Student: A tryptophan stands out at this site, near a short strand and a helix bearing phenylalanine and methionine. The target is a HEPN domain-containing protein from Pseudomonadota: MDDSTAIEAMFAHRVGDPREWYKRARALISAARASEERAAEQLDPFEAMEMHRVTSMLYGLALEGLFKALIVLQRHGDPTDSEWCPEARFPKELGTHDLLKLGGMVDAKLPAEFGWELTYFTDAVVWMGRYPCSKSGEEGSIFVDSRAFAKAEAIYKQYSRRFSLSG

The starting design is an 81-residue minibinder: KKEYIELVVVMPVDDDPEDVLKKMRKAEKMFKKLESLPKDEKKKAVEKMKKEFAEMFKKLKEEGEPIVMFRIRLPLDDDDD

Modelled complex:
């Protein structure tokens, strides 16, 4: 086996393994919780707002990783299945930060019940948590809304059960 | 150089998703009216609001309530400079 073939096999085992995506989501939700706790320690509203923007991005990234883990599971199944055969290429449908789209691929209830939250977190991932402005400039005033954090936790806990119960 | 005052508007929210946008628009209109005030009156009004929003932030944090926050900038310079 040459080095190119070995590299493709290693990539296929990462991109096609739902638990590899879940491990990223788990690290990100842990970081989001830590960031939220740090924001709660701020006495200055300006500092708290800057931390809440980061917290929003981290929660959004955690949900993105979780949704991609579930989509990979739907597409390829469990790696312990003898028929598991991942491909050595990045799936096109996973090349997005659009949480409404990804959530809908996981469960139609997600955009139906959490459309506002998934839109909020999509913006946080794309720009609000990392840049001073969007590319379009259509946002008006920049805001943070901490009511979304509890909803992100609820979504994460409900949809991560697939992975945590199997240990 | 131009001087600005910046403040963070702090408010509680209810379950209405459009409530944030309505409150942001209302605050923006209020601050637009402040732009016409003399510099000293503008500073006093903003400093009072900063104190009120800081107290609201502390209260909402202590109560564990959801918070909406957004920043507004207000120029201080007279237009006749």
């Amino acid at each position: 086996m040459d080095d190119s073939t070995a590299i493709e096999a290693m990539f296929a085992h990462r991109v096609g393994d739902p638990r590899e995506w879940y491990k990223r989501a788990r690290a990100l939700i842990s970081a989001a919780r830590a960031s939220e706790e740090r924001a709660a320690e701020q006495l200055d509203p300006f500092e708290a707002m800057e931390m809440h923007r980061v917290t929003s991005m981290l929660y959004g990234l955690a949900l993105e990783g979780l949704f991609k883990a579930l989509i990979v599971l739907q597409r390829h199944g469990d790696p312990t299945d003898s028929e598991w055969c991942p491909e050595a290429r990045f799936p096109k449908e996973l090349g997005t930060h659009d949480l409404l789209k990804l959530g809908g691929m996981v469960d139609a209830k997600l955009p139906a019940e959490f459309g506002w939250e998934l839109t909020y977190f999509t913006d946080a991932v794309v720009w609000m948590g990392r840049y001073p402005c969007s590319k379009s400039g259509e946002e008006g005033s920049i805001f943070v809304d901490s009511r979304a954090f509890a909803k992100a936790e609820a979504i994460y806990k409900q949809y991560s059960r697939r992975f945590s119960l199997s240990g | 150089k131009k001087e600005y005052i910046e403040l963070v508007v702090v408010m509680p929210v209810d379950d209405d998703p459009e409530d944030v946008l309505k409150k942001m628009r209302k605050a923006e209109k209020m601050f637009k009216k402040l732009e016409s005030l003399p510099k000293d009156e503008k500073k006093k009004a903003v400093e009072k609001m900063k104190k009120e929003f800081a107290e609201m932030f502390k209260k909402l944090k202590e109560e564990g309530e959801p918070i909406v926050m957004f920043r507004i900038r207000l120029p201080l310079d007279d237009d006749d400079d």

How does it sit?

Tutor: Every structure here is computed, and the binding verdicts come from those models, not from measurements. The binder's second strand pairs with target Val144 and Ser146, while its first helix covers target Trp116 and Phe143. Each step changes the template, our best design so far.

Student: What does P17L+M24N+P66W do?

Tutor: Predicted binding is weaker. In the template, binder Pro17 rests on target Trp116, Met24 on Ser141 and Phe143, and Pro66 on Arg147. The variant has no reliable placement, so the three changes cannot be told apart.

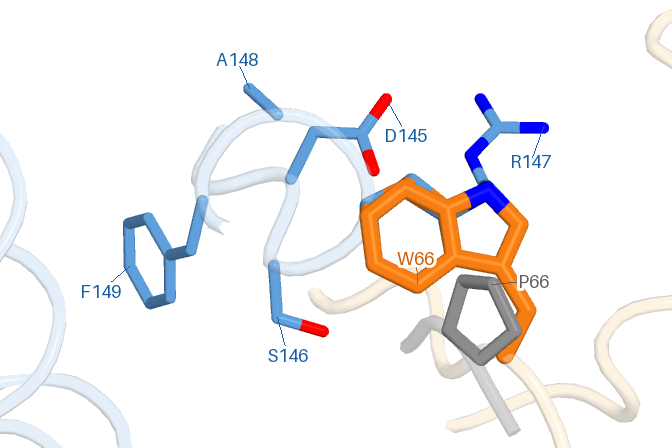
P66W near target Asp145, Ser146 and Arg147, with the old side chain gray, the new one orange and target residues blue. Dashes in these pictures mark polar contacts in a single prediction; the description keeps to bonds found in a majority of the models.

Student: And V68D, in the second strand?

Tutor: It weakens predicted binding and leaves the docking uncertain. Binder Val68 lies against target Asp145, so the likely problem is two negative charges side by side.

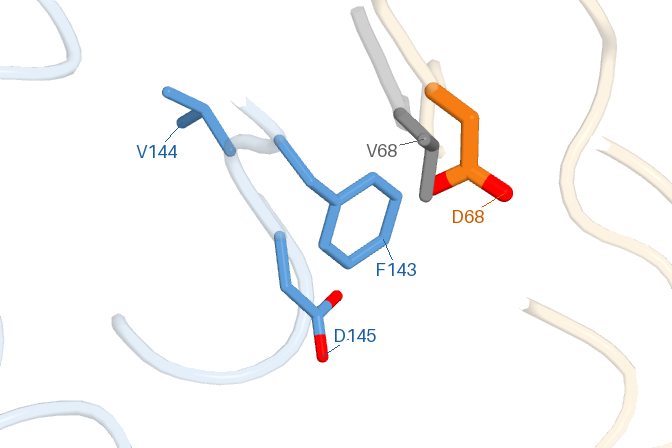
V68D beside target Phe143, Val144 and Asp145.

Student: How about V13Q+D16E in the loop?

Tutor: Predicted binding is about the same. Binder Gln13 keeps valine's contact with target Arg147 and adds a hydrogen bond to Asp145, without evident benefit. Binder residue 16 only grazes Arg147 either way.

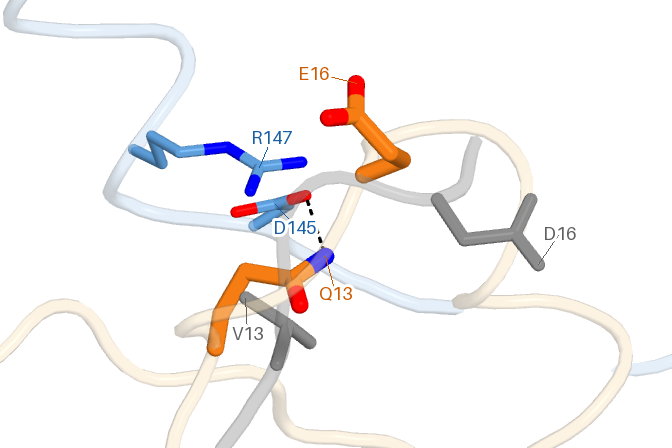
V13Q+D16E near target Asp145 and Arg147.

Student: What comes of K61Y+V68L?

Tutor: There is little change in predicted binding. Binder Tyr61, in the second helix, trades lysine's hydrogen bond to the target Gln42 backbone for contact with Ala40. Binder Leu68 meets target Phe143 instead of Asp145, and binder Phe57 leaves target Pro45. Gains and losses may cancel.

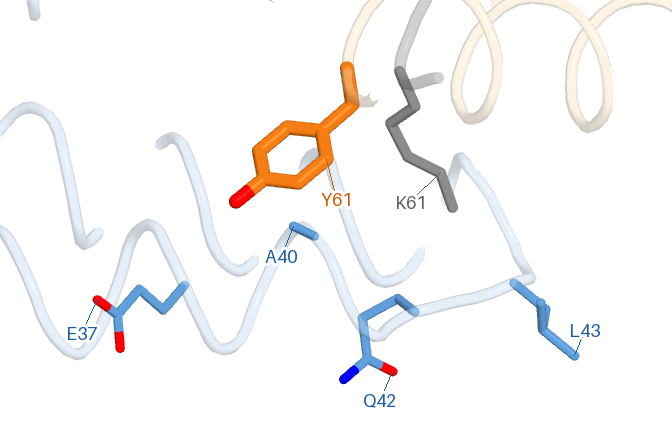
K61Y near target Ala40, Gln42 and Leu43.

Student: And V68I alone?

Tutor: Predicted binding holds level. Binder Ile68 just brushes target Val144 and Asp145, and binder Arg71 loses target Phe46. Position 68 seems to tolerate larger aliphatic side chains without profiting from them.

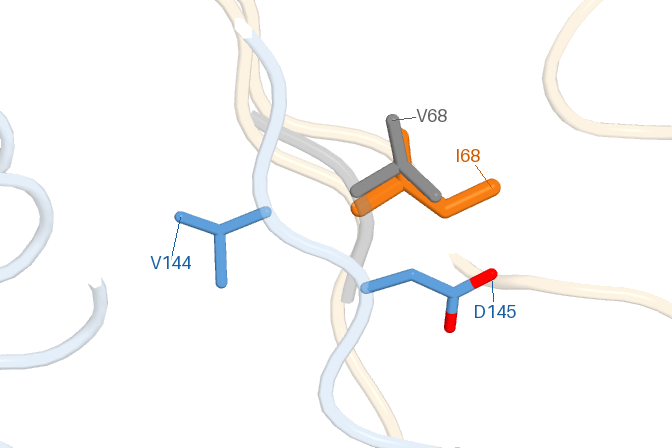
V68I beside target Val144 and Asp145.

Student: What about M24A+K61P?

Tutor: Binding is predicted to be weaker, with no dependable pose. Alanine at binder position 24 lacks methionine's reach toward target Phe143. Proline at 61 cannot make lysine's hydrogen bond and may distort its helix. Either could be responsible.

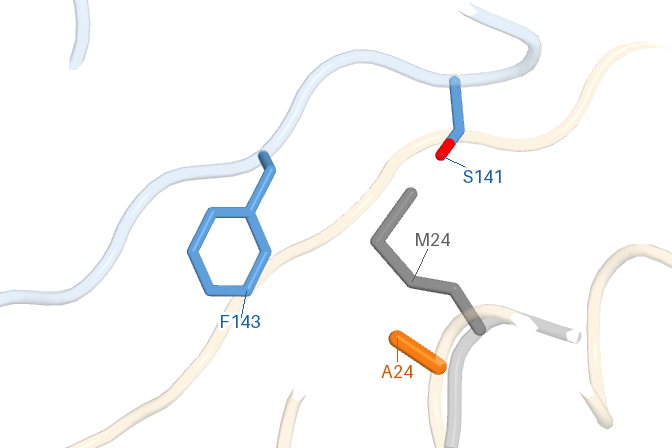
M24A facing target Ser141 and Phe143.

Student: How does E6D+I67F fare?

Tutor: Predicted binding is far stronger, and this becomes the template. Binder Asp6, in the first strand, touches target Phe46 as glutamate did. Binder Phe67 keeps isoleucine's backbone hydrogen bonds to target Ser146 and now also presses against His52 and Ser146. Elsewhere, binder Phe57 shifts from target Pro45 to His52, and Val20 replaces Val68 against target Asp145. The new ring is a plausible cause, though this step does not isolate it.

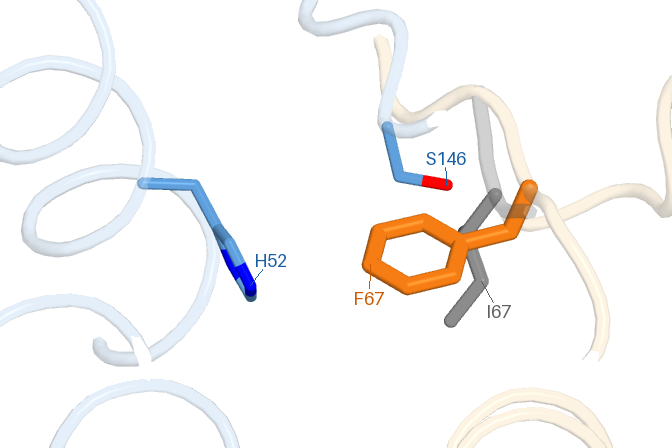
I67F beside target His52 and Ser146.

Student: What happens with D15H+M24I+E28L?

Tutor: This gives weaker predicted binding. Binder His15 loses the backbone hydrogen bond that Asp15 made to target Arg147. Ile24 still covers target Ser141 and Phe143, but Leu28 gives up glutamate's faint contact with Ser141, and binder Val20 leaves target Asp145. Removing an acid near an arginine may matter, but the changes are confounded.

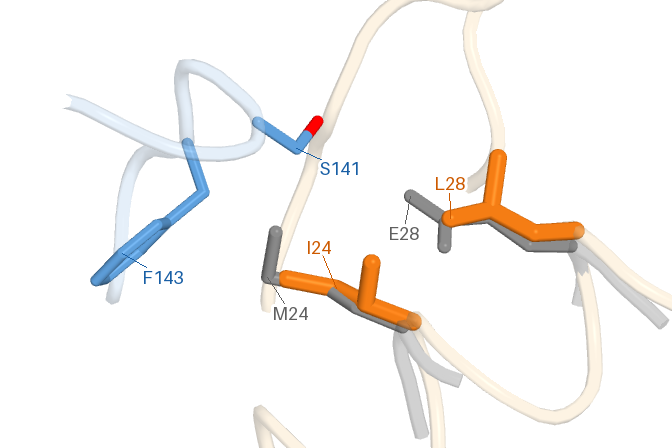
M24I+E28L near target Ser141 and Phe143.

Student: And P17N, in the first helix?

Tutor: Predicted binding is stronger, so it joins the template. Binder Asn17 stays on target Trp116 and hydrogen-bonds to Arg147, which proline's side chain cannot do. Binder residues 14 to 16 lose their backbone hydrogen bonds to that arginine, but Asp15 forms salt bridges with target Arg147 and Lys151, and Val20 reaches Trp116. One change appears to reorganize the whole corner.

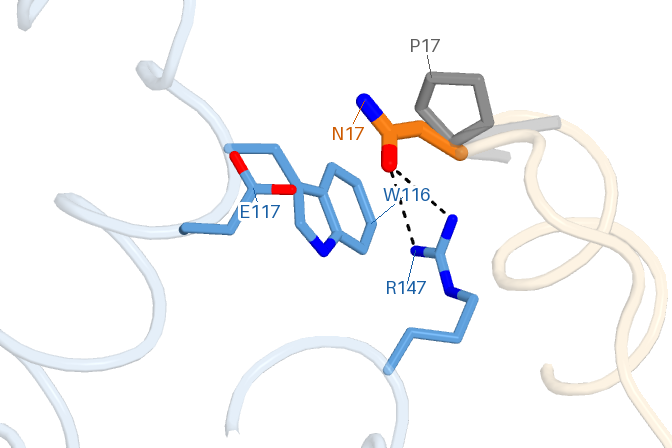
P17N among target Trp116, Glu117 and Arg147.

Student: What does V10L+D14W+D15E give?

Tutor: The prediction is for weaker binding. Binder Leu10 loses valine's contact with target Pro45. Glu15 keeps the salt bridge to target Lys151, but reaches Arg147 only through a backbone hydrogen bond. Trp14 makes one too, where aspartate hardly touched. The lost packing and lost salt bridge may outweigh those bonds.

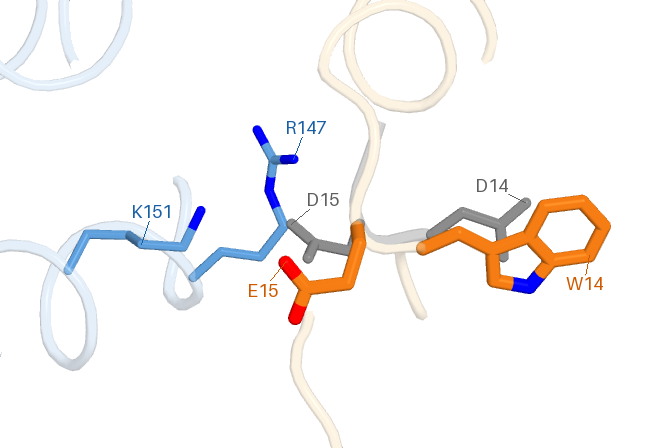
D14W+D15E near target Arg147 and Lys151.

Student: What about F67S?

Tutor: Predicted binding becomes weaker. Binder Ser67 preserves the backbone hydrogen bonds to target Ser146 but loses the packing against His52 and Ser146. Since nothing else is changed, this points to the ring itself contributing.

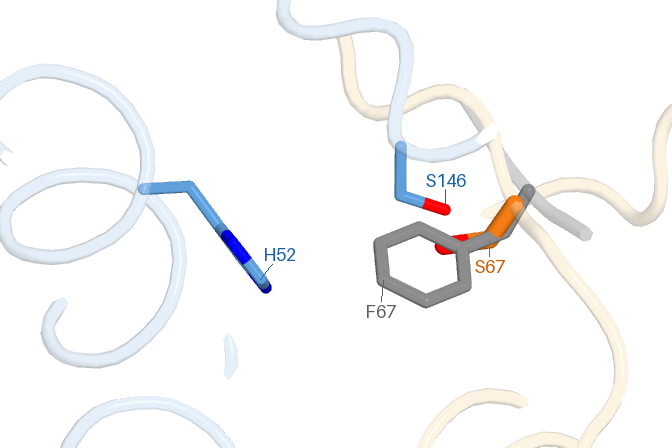
F67S beside target His52 and Ser146.

Student: And D16S+A45R+P66N?

Tutor: They leave predicted binding much as it is. Binder Ser16 gains a backbone hydrogen bond to target Arg147. Asn66 hydrogen-bonds to target Ser146 and leans on Arg147, both of which proline merely skimmed. Binder residue 45 stays out of the interface, and Asp6 loses target Phe46. Extra hydrogen bonds need not help, perhaps because water competes for them.

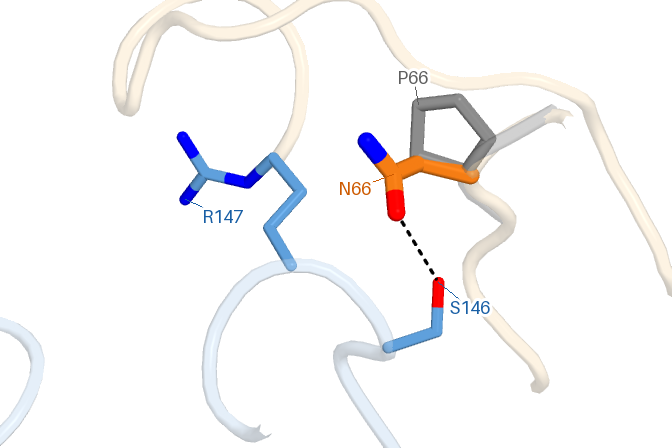
P66N near target Ser146 and Arg147.

Student: How does F67T compare with the template?

Tutor: Its predicted binding is weaker. Threonine suits strands, and the backbone bonds to target Ser146 survive, but like serine it appears too short to cover target His52.

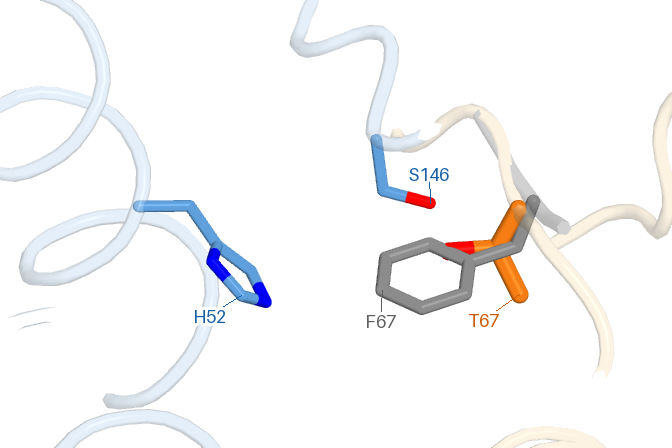
F67T beside target His52 and Ser146.

Student: What of F57R, in the second helix?

Tutor: Predicted binding is essentially unchanged. Binder Arg57 lies on target Pro45 and Ala48 as phenylalanine did, and hydrogen-bonds to the backbone of Ala39 and Gln42. Its long aliphatic stem probably stands in for the ring. The template keeps Phe57.

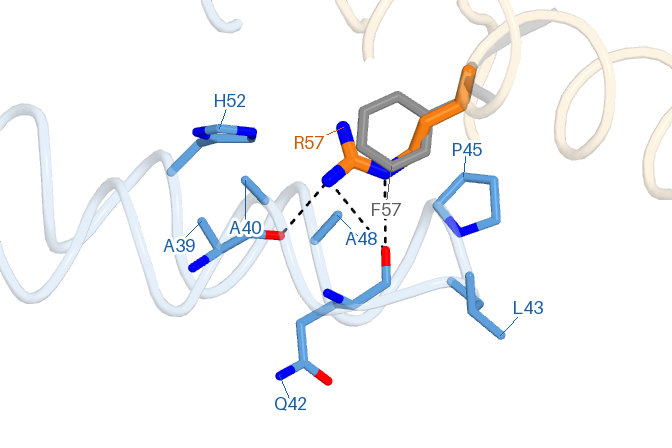
F57R near target Ala39, Gln42, Pro45 and Ala48.

Student: And P66N+R71Y+I72F?

Tutor: Together they make predicted binding stronger and enter the template. Binder Arg71 touched target Met49 but sat near the like-charged Arg53. Tyr71 removes that charge, keeps the backbone bond to target Ile142, and lies against Phe46, Met49 and Ile142. Binder Phe72 reaches target Ser141, where isoleucine had no lasting contact, and Asn66 rests on Arg147. P66N was part of a neutral step earlier, so I suspect the aromatics, though neither is tested alone.

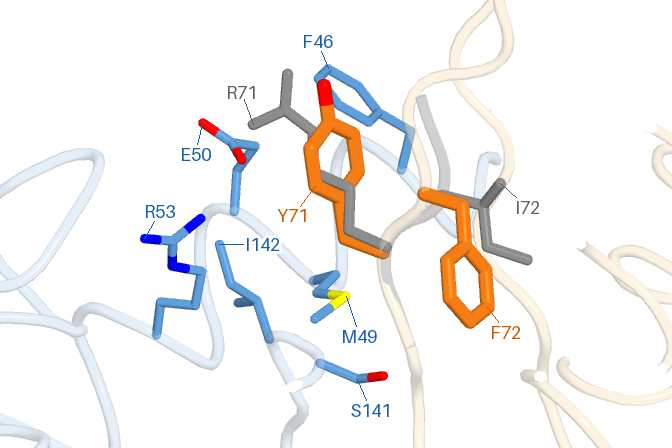
R71Y+I72F near target Phe46, Met49, Arg53, Ser141 and Ile142.

Student: What does F31R do?

Tutor: Weaker binding is predicted. Binder Phe31 has no stable target contact, whereas Arg31 hydrogen-bonds to the backbone of target Gly140, so the contacts don't explain the result. The ring may support the binder's own fold.

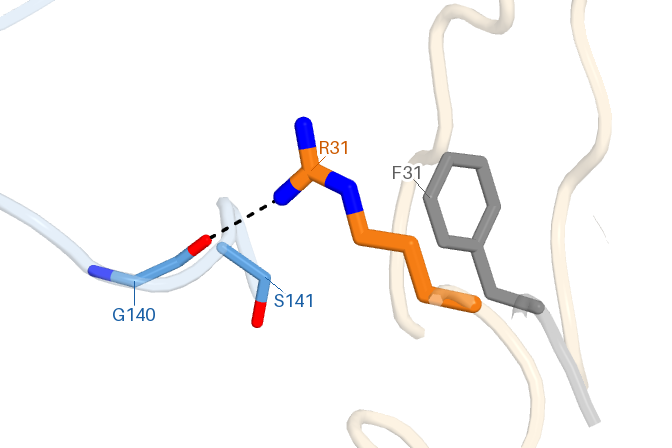
F31R near target Gly140 and Ser141.

Student: Which design is best overall?

Tutor: The one carrying E6D+P17N+P66N+I67F+R71Y+I72F. Its predicted binding is far stronger than the starting design's, and its interface is modelled with confidence: KKEYIDLVVVMPVDDDNEDVLKKMRKAEKMFKKLESLPKDEKKKAVEKMKKEFAEMFKKLKEEGENFVMFYFRLPLDDDDD

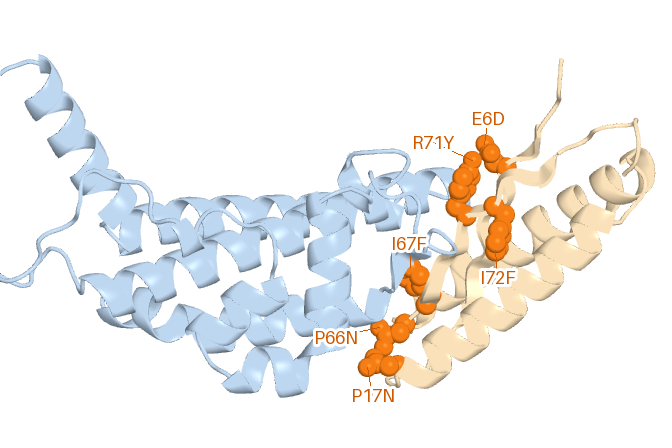
The final complex, with the target pale blue, the binder pale orange and side chains that differ from the start as orange spheres.

Student: So what does this target want?

Tutor: The predictions favor a strand that pairs through binder positions 67, 69 and 71 with target Ser146, Val144 and Ile142. Phenylalanine at 67 over target His52 is well supported, and aromatics at 71 and 72 are favored as part of a group. Binder Val8, Val10, Phe57 and Met69 cover the hydrophobic patch around target Pro45, while Met24 and Phe70 cover Phe143. Near target Trp116, Arg147 and Lys151, the models favor binder Asn17, with Asp15 supplying salt bridges.

They disfavor an acid at binder position 68, small polar side chains at 67, arginine at 31 and, less certainly, positive charge at 71 near target Arg53. An added hydrogen bond often brings no predicted gain.